Side-chain replacements in a minibinder against Regulator of nucleoside diphosphate kinase

The binder covered a surface of Regulator of nucleoside diphosphate kinase made of loops, short stretches of strand and a few helical residues, where aromatic and aliphatic side chains lay among polar and charged ones.

Target sequence: MKYGQLIVDKKEYSLLMRSIADSRSQEDKIYRESLKKLKLELLTAKVIEDEIMPDDVIRFNSIVSISTPYNVERSYQIVAPEKSDILQNKISILSPMALALFGYAKGDKIIWEFPSGMNTIEIIAVKQQKSLLKKESV

The starting design was a helical minibinder of 64 residues: SSKERELNKKVLDALQARFGVISEAQEEEVQKASAEEQEKMLKKVYRALGITPEEAEKLKKAVQ

Predicted starting complex, target first:
């Protein structure tokens, strides 16, 4: 773990917690286990202001490139739940895969339960897509 | 049925091309598998990626 702990933007921490609270009750075991793991990691996370967030930490709207033991680098964007779109490679922040990645950094290796069993995700690249002009309410 | 197996293969191929979440051995197994076994694999992939039933239907339409 590059920074020794998860690194999370203060506003995104609040947004994530609200998204979790607004989600339907899920009986899916993989989701509940992924969420439980993330919540434990968030207990020791470094919560900081946007201005000092590292560029290589996975956030809302980040485009993430990962490597798997199945040899292929794949890229997708992590988005708010209502913006998910599998055909555009946009996965919900609340997906089990995204929950496993959130707050980790480029170069981190994460053990995750693939459909084939437990294996390692390596984070190859993180590209920030700023929430462009979150316009103030005018 | 043969149509169900073909659709399941197309959906899995599209997800593998986008996300790379199954092994080569599993891809080979899916080619031989019954429709029921293919659907079990698809369920695992859907869960892992957080794919909703609505998104799954969109994907099925896109590959037909």
């Amino acid at each position: 773990m590059k920074y020794g702990q998860l690194i999370v933007d203060k506003k995104e921490y609040s947004l994530l917690m609200r998204s979790i609270a607004d989600s339907r009750s899920q009986e899916d075991k993989i989701y509940r286990e992924s969420l439980k793991k993330l919540k434990l990691e968030l207990l020791t996370a470094k919560v900081i202001e946007d201005e000092i967030m590292p560029d290589d930490v996975i956030r809302f709207n980040s485009i993430v490139s990962i490597s798997t033991p199945y040899n292929v680098e794949r890229s997708y964007q992590i988005v708010a739940p209502e913006k998910s779109d599998i055909l555009q490679n946009k996965i919900s922040i609340l997906s089990p895969m995204a929950l496993a990645l959130f707050g980790y950094a480029k170069g981190d290796k994460i053990i995750w339960e693939f459909p084939s069993g437990m294996n390692t995700i390596e984070i190859i690249a993180v590209k920030q897509q700023k929430s462009l002009l979150k316009k103030e309410s005018v | 049925s043969s149509k169900e197996r073909e659709l399941n293969k197309k959906v899995l191929d599209a997800l593998q091309a986008r996300f790379g979440v199954i092994s080569e051995a599993q891809e080979e197994e899916v080619q031989k598998a019954s429709a029921e076994e293919q659907e079990k694999m698809l369920k695992k992939v859907y869960r892992a990626l957080g794919i909703t039933p609505e998104e799954a239907e969109k994907l099925k339409k896109a590959v037909q």

All structures were predicted, and the binding outcomes were computed from their interfaces rather than measured. Each variant was made from the best design so far, and its replacements were carried forward only where stated.

1. The binder received E6K/A17E in helix 1. Glu6 had no steady target contact, and the backbone of Ala17 hydrogen-bonded to target Arg74. The predicted outcome for binding was an improvement, and both replacements were kept. Lys6 stayed off the target, and Glu17 retained the backbone bond. An acid near Arg74 may have offered favorable charge pairing, though neither replacement was tested alone.

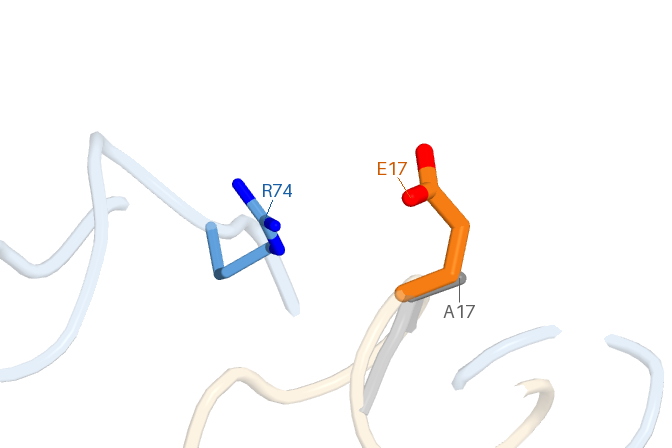
A17E beside target Arg74, with the old side chain in gray, the new one in orange and the target in blue. Dashes in these pictures mark polar contacts in a single prediction; some don't hold up in repeat predictions, and the text doesn't count them.

2. Binder Gln26, in helix 2, hydrogen-bonded to the backbone of target Pro115 and rested against Ser116. Given Q26M, the variant was expected to surpass the best design so far in binding, and it was carried forward. Met26 lay against Pro115, whose nonpolar ring probably suited it. Binder Ile22 left that proline, while binder Val21 reached target Met97 and Phe114, and binder Gln16 bonded to the backbone of target Tyr70.

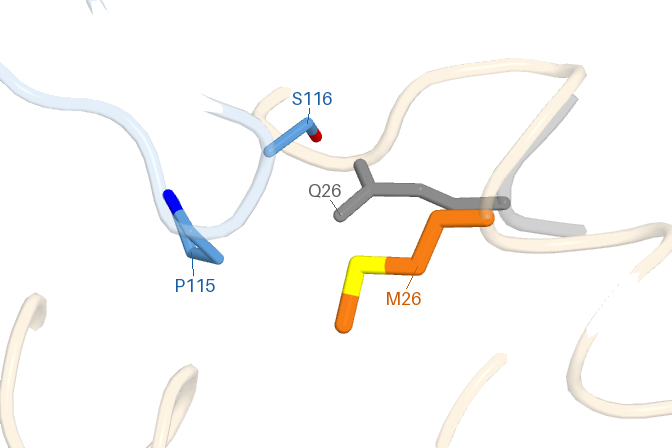
Q26M with target Pro115 and Ser116.

3. In D13E/Q16L/E55D, binder Asp13 had no regular partner, Gln16 bonded to target Tyr70, and binder Glu55 hydrogen-bonded to target Ser84 and the backbone of Asp85 and Ile86. For predicted binding, the combination was strongly detrimental. Leu16 only grazed target Asn71 and Arg74, Asp55 kept just the packing against target Ile86, and binder Gly20 and Val21 lost contacts. Lost hydrogen bonds may have contributed, but no single replacement could be blamed.

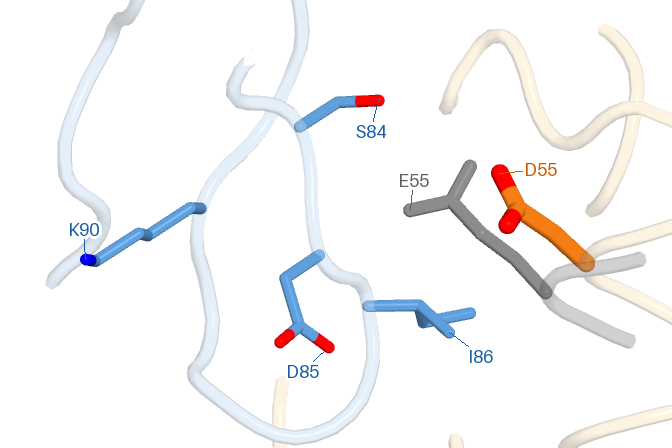
E55D with target Ser84, Asp85, Ile86 and Lys90.

4. K9V replaced a lysine in binder helix 1 that made no lasting target contact. The computed outcome was better binding, and Val9 was retained. The valine did not engage the target either, and binder Leu59 lost its packing against target Ile86. The contacts did not explain the gain.

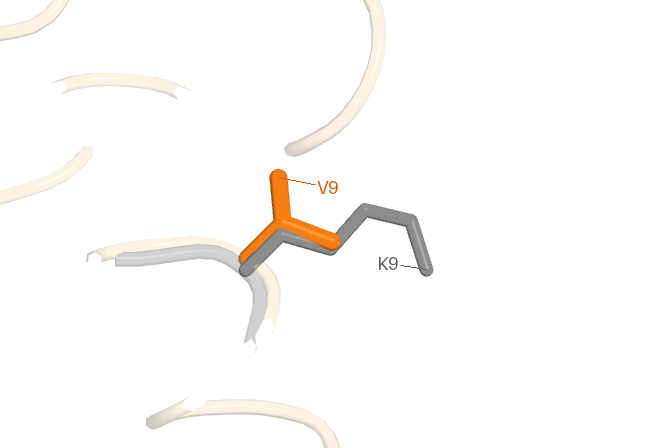
K9V, with no target residue near enough to be drawn.

5. Binder Arg47, in helix 3, lay against target Asp28 and formed a salt bridge with it. With R47K, the variant was expected to bind about as well as the best design so far, and Arg47 stayed. Lysine preserved both interactions, suggesting that either long, positive side chain could serve this carboxylate.

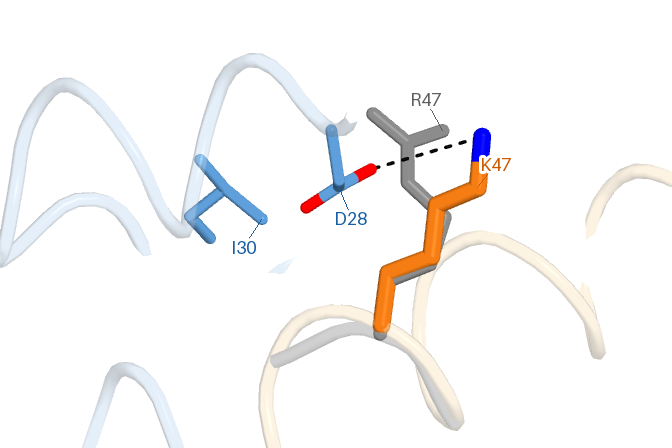
R47K with target Asp28 and Ile30.

6. R47H replaced the same binder arginine, the salt-bridge partner of target Asp28. As far as modelled binding went, it was highly detrimental. His47 touched and hydrogen-bonded to Asp28 but formed no salt bridge. Histidine is shorter and mostly uncharged at neutral pH, so the missing charge was the likely cause.

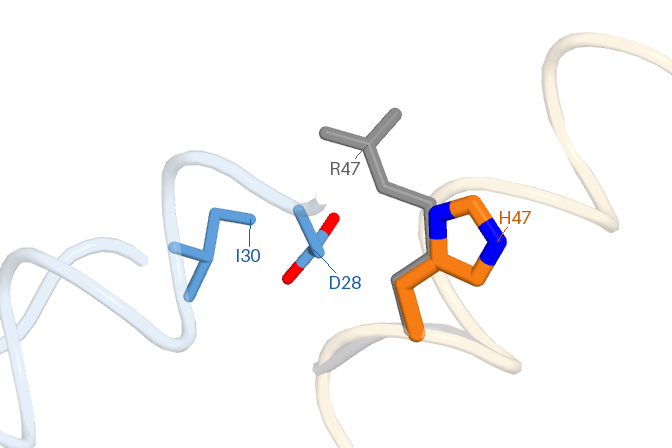
R47H with target Asp28 and Ile30.

7. G20L/R47W altered binder Gly20, a loop residue whose backbone bonded to target Thr68, and the arginine paired with target Asp28. The predicted result was a large decline in binding. Leu20 pressed against target Thr68, Arg74 and Phe114 without the backbone bond, and Trp47 lay on target Ile30 and Pro96. Binder Gln16 and Arg18 lost their bonds to target Tyr70 and Leu87, respectively. The added packing apparently could not make up for the lost polar interactions.

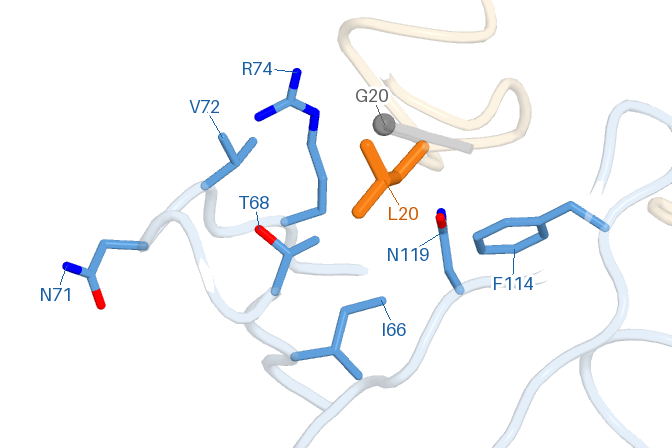
G20L among target residues including Thr68, Arg74 and Phe114.

8. Binder Ala25 and Val30 had no stable target contacts, while Ala48 touched target Trp112 and Pro115 and shared a backbone hydrogen bond with Met97. Given A25E/V30A/A48L, the variant was expected to bind better than the best design so far, and all three were kept. Glu25 and Ala30 stayed off the target. Leu48 held the alanine's contacts and reached target Ile30, as did binder Arg47. Binder Lys44 engaged target Pro115 as binder Val21 left it. Fuller hydrophobic packing by leucine was a plausible reason, though it was not isolated.

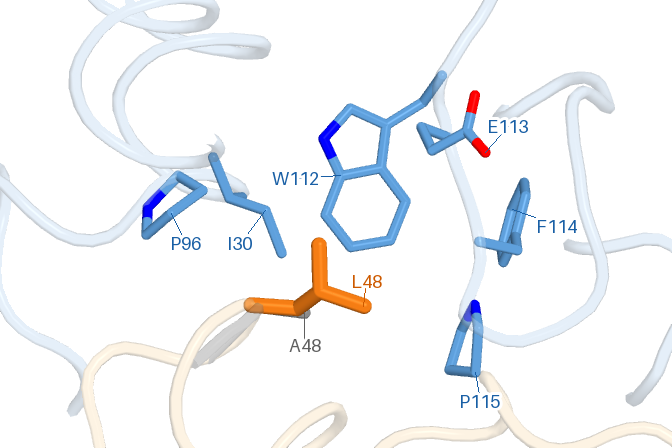
A48L among target residues including Ile30, Trp112 and Pro115.

9. R18M/G20M/V21N changed the end of binder helix 1 and the following loop. Arg18 had hydrogen-bonded to target Ile86, Leu87 and Asn89, binder Gly20 to target Thr68, and binder Val21 had nestled against target Met97 and Phe114. For predicted binding, the set was severely detrimental. The binder could not be placed reliably, so no new contacts could be read. Crowding at position 20 or polarity at position 21 may have disrupted the loop's fit.

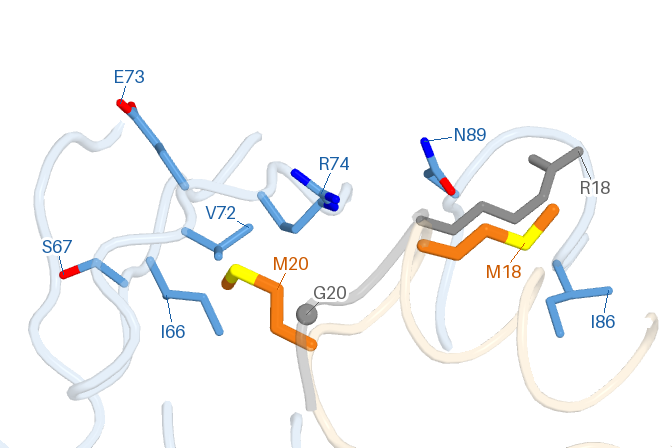
R18M and G20M with target residues including Arg74, Ile86 and Asn89.

10. V21R alone replaced the binder valine seated on target Met97 and Phe114. The computed outcome was a steep decline in binding. Again, no trustworthy arrangement of the complex emerged. A long, charged side chain probably suited this nonpolar patch poorly, consistent with the result for the variant carrying polar Asn21.

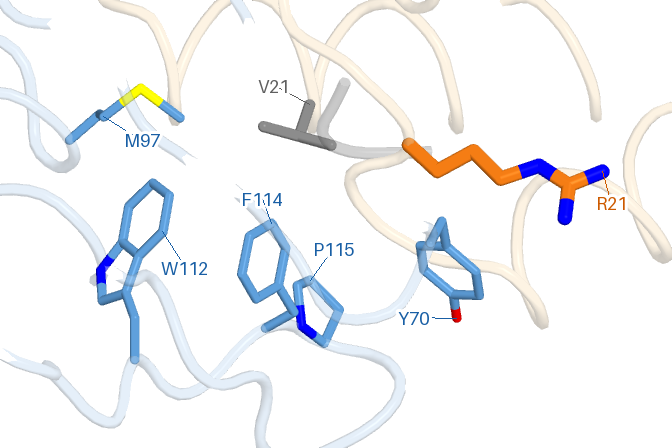
V21R with target Tyr70, Met97, Trp112, Phe114 and Pro115.

11. Binder Glu55, in helix 4, touched and hydrogen-bonded to the target loop from Ser84 to Ile86. Given E55D alone, the variant was expected to roughly equal the best design so far in binding, and it was not adopted. Asp55 lost the hydrogen bonds and sat near the like charge of target Asp85, but still leaned on Ile86. Those bonds therefore seemed dispensable, which pointed toward Q16L in variant 3, although the background differed and D13E was also present.

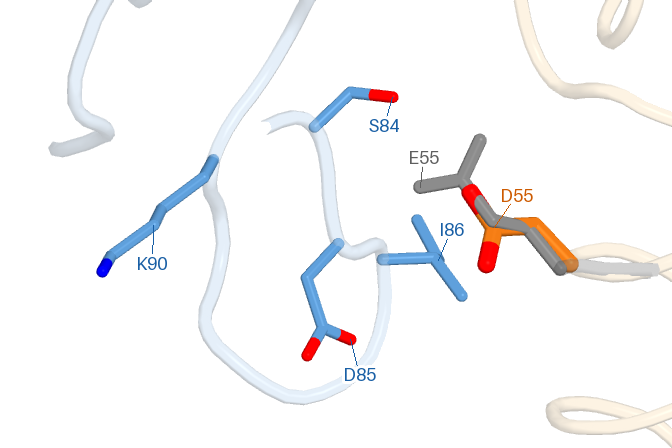
E55D beside target Ser84, Asp85, Ile86 and Lys90.

12. E55P replaced the same binder glutamate along target Ser84, Asp85 and Ile86. In terms of predicted binding, it was detrimental. Pro55 scarcely reached Ile86, and binder Lys58 came away from target Leu87. Since aspartate had shed the hydrogen bonds without evident cost, the likelier causes were reduced packing or proline's distortion of the helix.

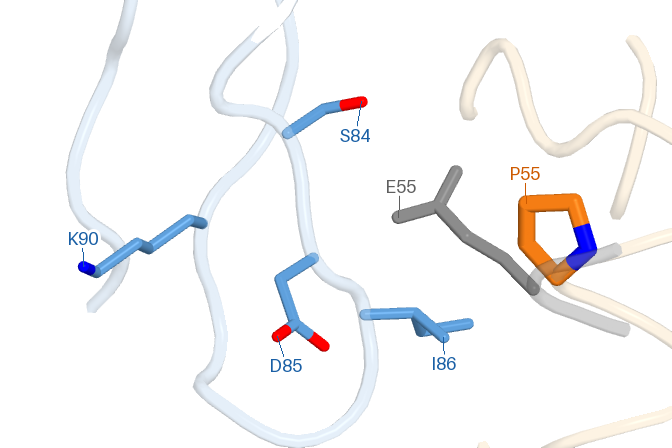
E55P with target Ser84, Asp85, Ile86 and Lys90.

13. The binder received I22Y/M26W, where Ile22 had brushed target Tyr70 and Met26 had covered target Pro115. The modelled outcome was a decline in binding. Tyr22 made only glancing contacts, while Trp26 lay across target Pro115 and Ser116. Binder Val21 gained packing against that proline and Lys44 lost it, and binder Gln16 lost its bond to target Tyr70. The larger rings may have shifted their neighbors.

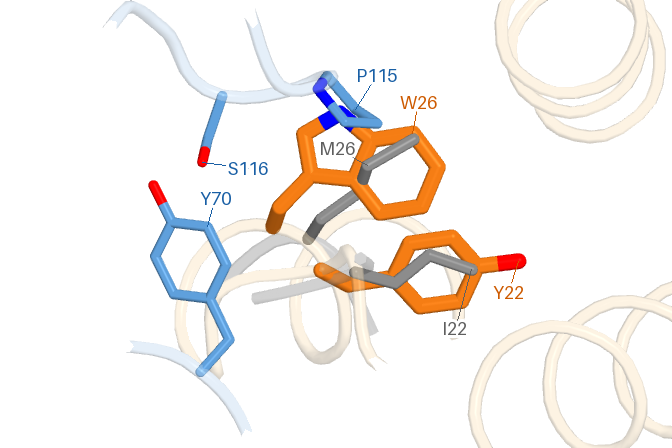
I22Y and M26W with target Tyr70, Pro115 and Ser116.

14. Binder Arg18 lay along target Leu87 and hydrogen-bonded to Asn89 and the backbone of Ile86 and Leu87. With R18M, predicted binding about matched the best design so far, which remained unchanged. Met18 simply rested on target Ile86, and binder Glu55 lost its bond to target Ser84. Nonpolar contact apparently compensated, suggesting that the loop replacements had driven the result of variant 9.

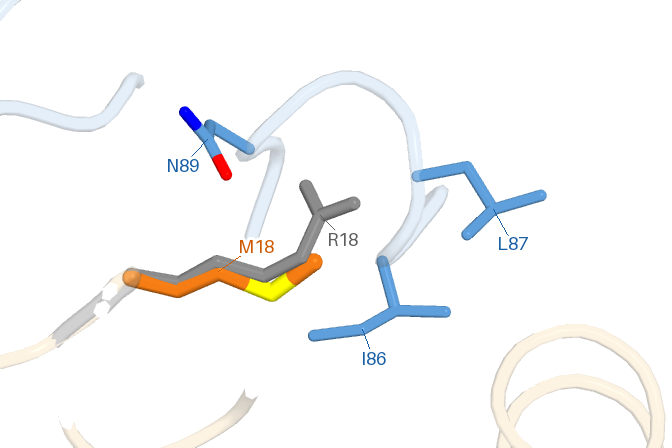
R18M with target Ile86, Leu87 and Asn89.

15. L59I replaced a leucine in binder helix 4 that only skimmed target Ile86 and Leu87. For computed binding, it was detrimental. Ile59 settled against Ile86, but binder Arg18 and Glu55 lost some of their hold on that target loop. Branching near the backbone may have nudged the helix, although similar losses had been tolerated before, so the contacts were an incomplete explanation.

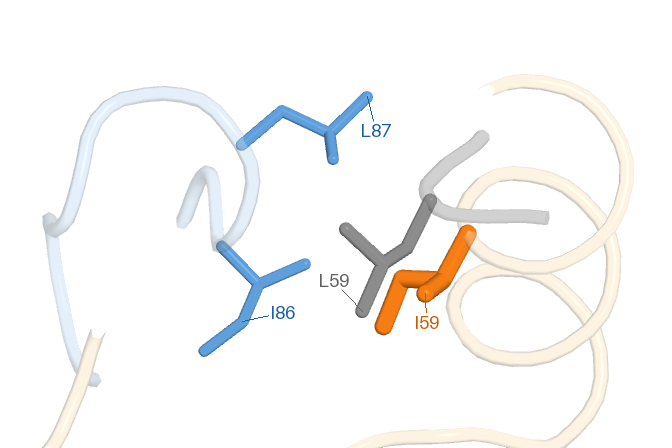
L59I with target Ile86 and Leu87.

16. I22W changed the binder loop isoleucine that lightly touched target Tyr70. The predicted outcome was weaker binding. Trp22 lay on target Pro115, which binder Lys44 released, and binder Gln16 lost its bond to target Tyr70. New backbone bonds from binder Phe19 and Ser23 appeared as well. As with Tyr22, an aromatic ring here seemed to displace useful neighboring contacts.

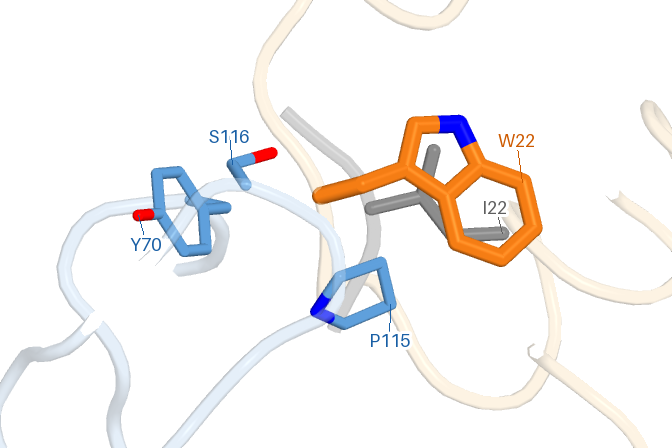
I22W with target Tyr70, Pro115 and Ser116.

17. Binder Leu48 sat among target Ile30, Trp112 and Pro115, and binder Leu59 just reached target Ile86 and Leu87. Given L48F/L59M, the variant was expected to fall far short of the best design so far in binding. Phe48 traded packing against target Trp112 for Met97 and Phe114, and Met59 closed on both its target neighbors. Binder Gln16, Arg18 and Ser23 lost hydrogen bonds. The ring may have overfilled its site, but its effect could not be separated from that of Met59.

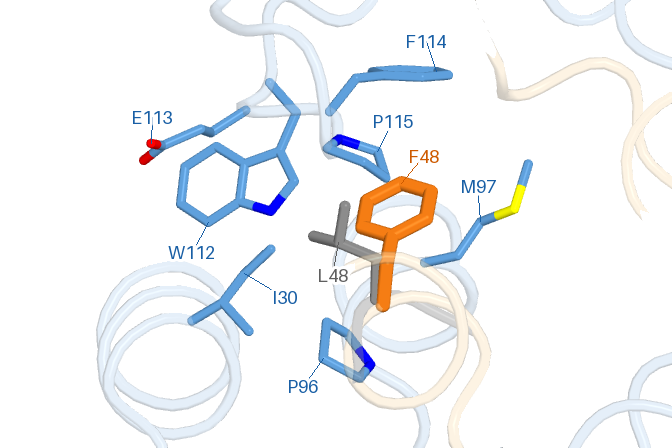
L48F among target residues including Ile30, Met97, Trp112 and Phe114.

18. G20T replaced the binder glycine whose backbone bonded to target Thr68. As far as predicted binding went, it was strongly detrimental. Thr20 touched target Tyr70 and Val72 and hydrogen-bonded to Arg74, but the Thr68 bond disappeared, along with bonds from binder Gln16, Ser23 and Lys44. Every variant with a side chain here fared much worse, suggesting that the loop needed glycine's small size or backbone freedom.

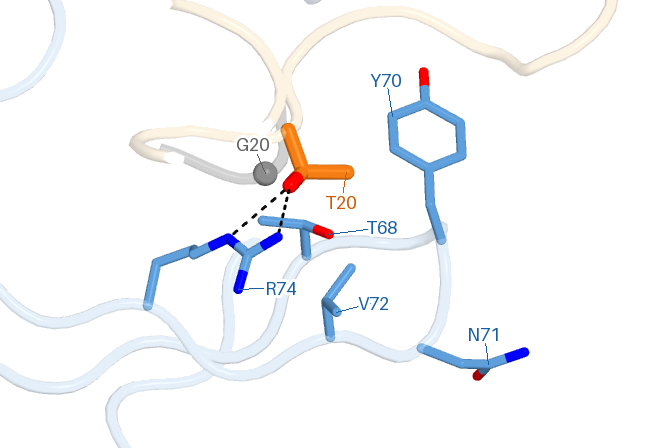
G20T with target Thr68, Tyr70, Asn71, Val72 and Arg74.

The best design overall was variant 8, carrying E6K/K9V/A17E/A25E/Q26M/V30A/A48L. It was predicted to bind far better than the start, and its confidently modelled interface included a salt bridge from binder Glu17 to target Arg74.

Final sequence: SSKERKLNVKVLDALQERFGVISEEMEEEAQKASAEEQEKMLKKVYRLLGITPEEAEKLKKAVQ

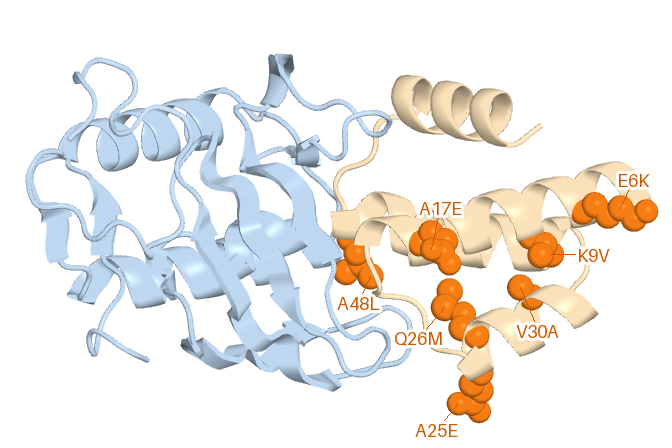
The whole final complex, with the target in pale blue, the binder in pale orange and the side chains that differ from the start as orange spheres.

The predictions favored moderately sized nonpolar side chains on the target patch formed by Ile30, Met97, Trp112, Phe114 and Pro115. The binder supplied Val21, Met26 and Leu48 there, supported by the unvaried Val45 and Leu49. Binder Phe19 and Ile51, also unvaried, covered target Ile86. Around this packing, the favored binder had glycine at position 20 bonded to target Thr68, and arginine or lysine at 47 paired with target Asp28. It also kept Gln16 bonded to the backbone of target Tyr70, a contact repeatedly missing from poorer variants. Binder positions 18 and 55 tolerated replacements that still lay against target Ile86.

The predictions argued against a side chain at binder position 20, a charged or probably any polar one at 21, aromatic bulk at 22, loss of positive charge at 47, proline at 55 and isoleucine at 59. Aromatic rings at 26 and 48 also looked unfavorable, although each was tried only alongside another replacement.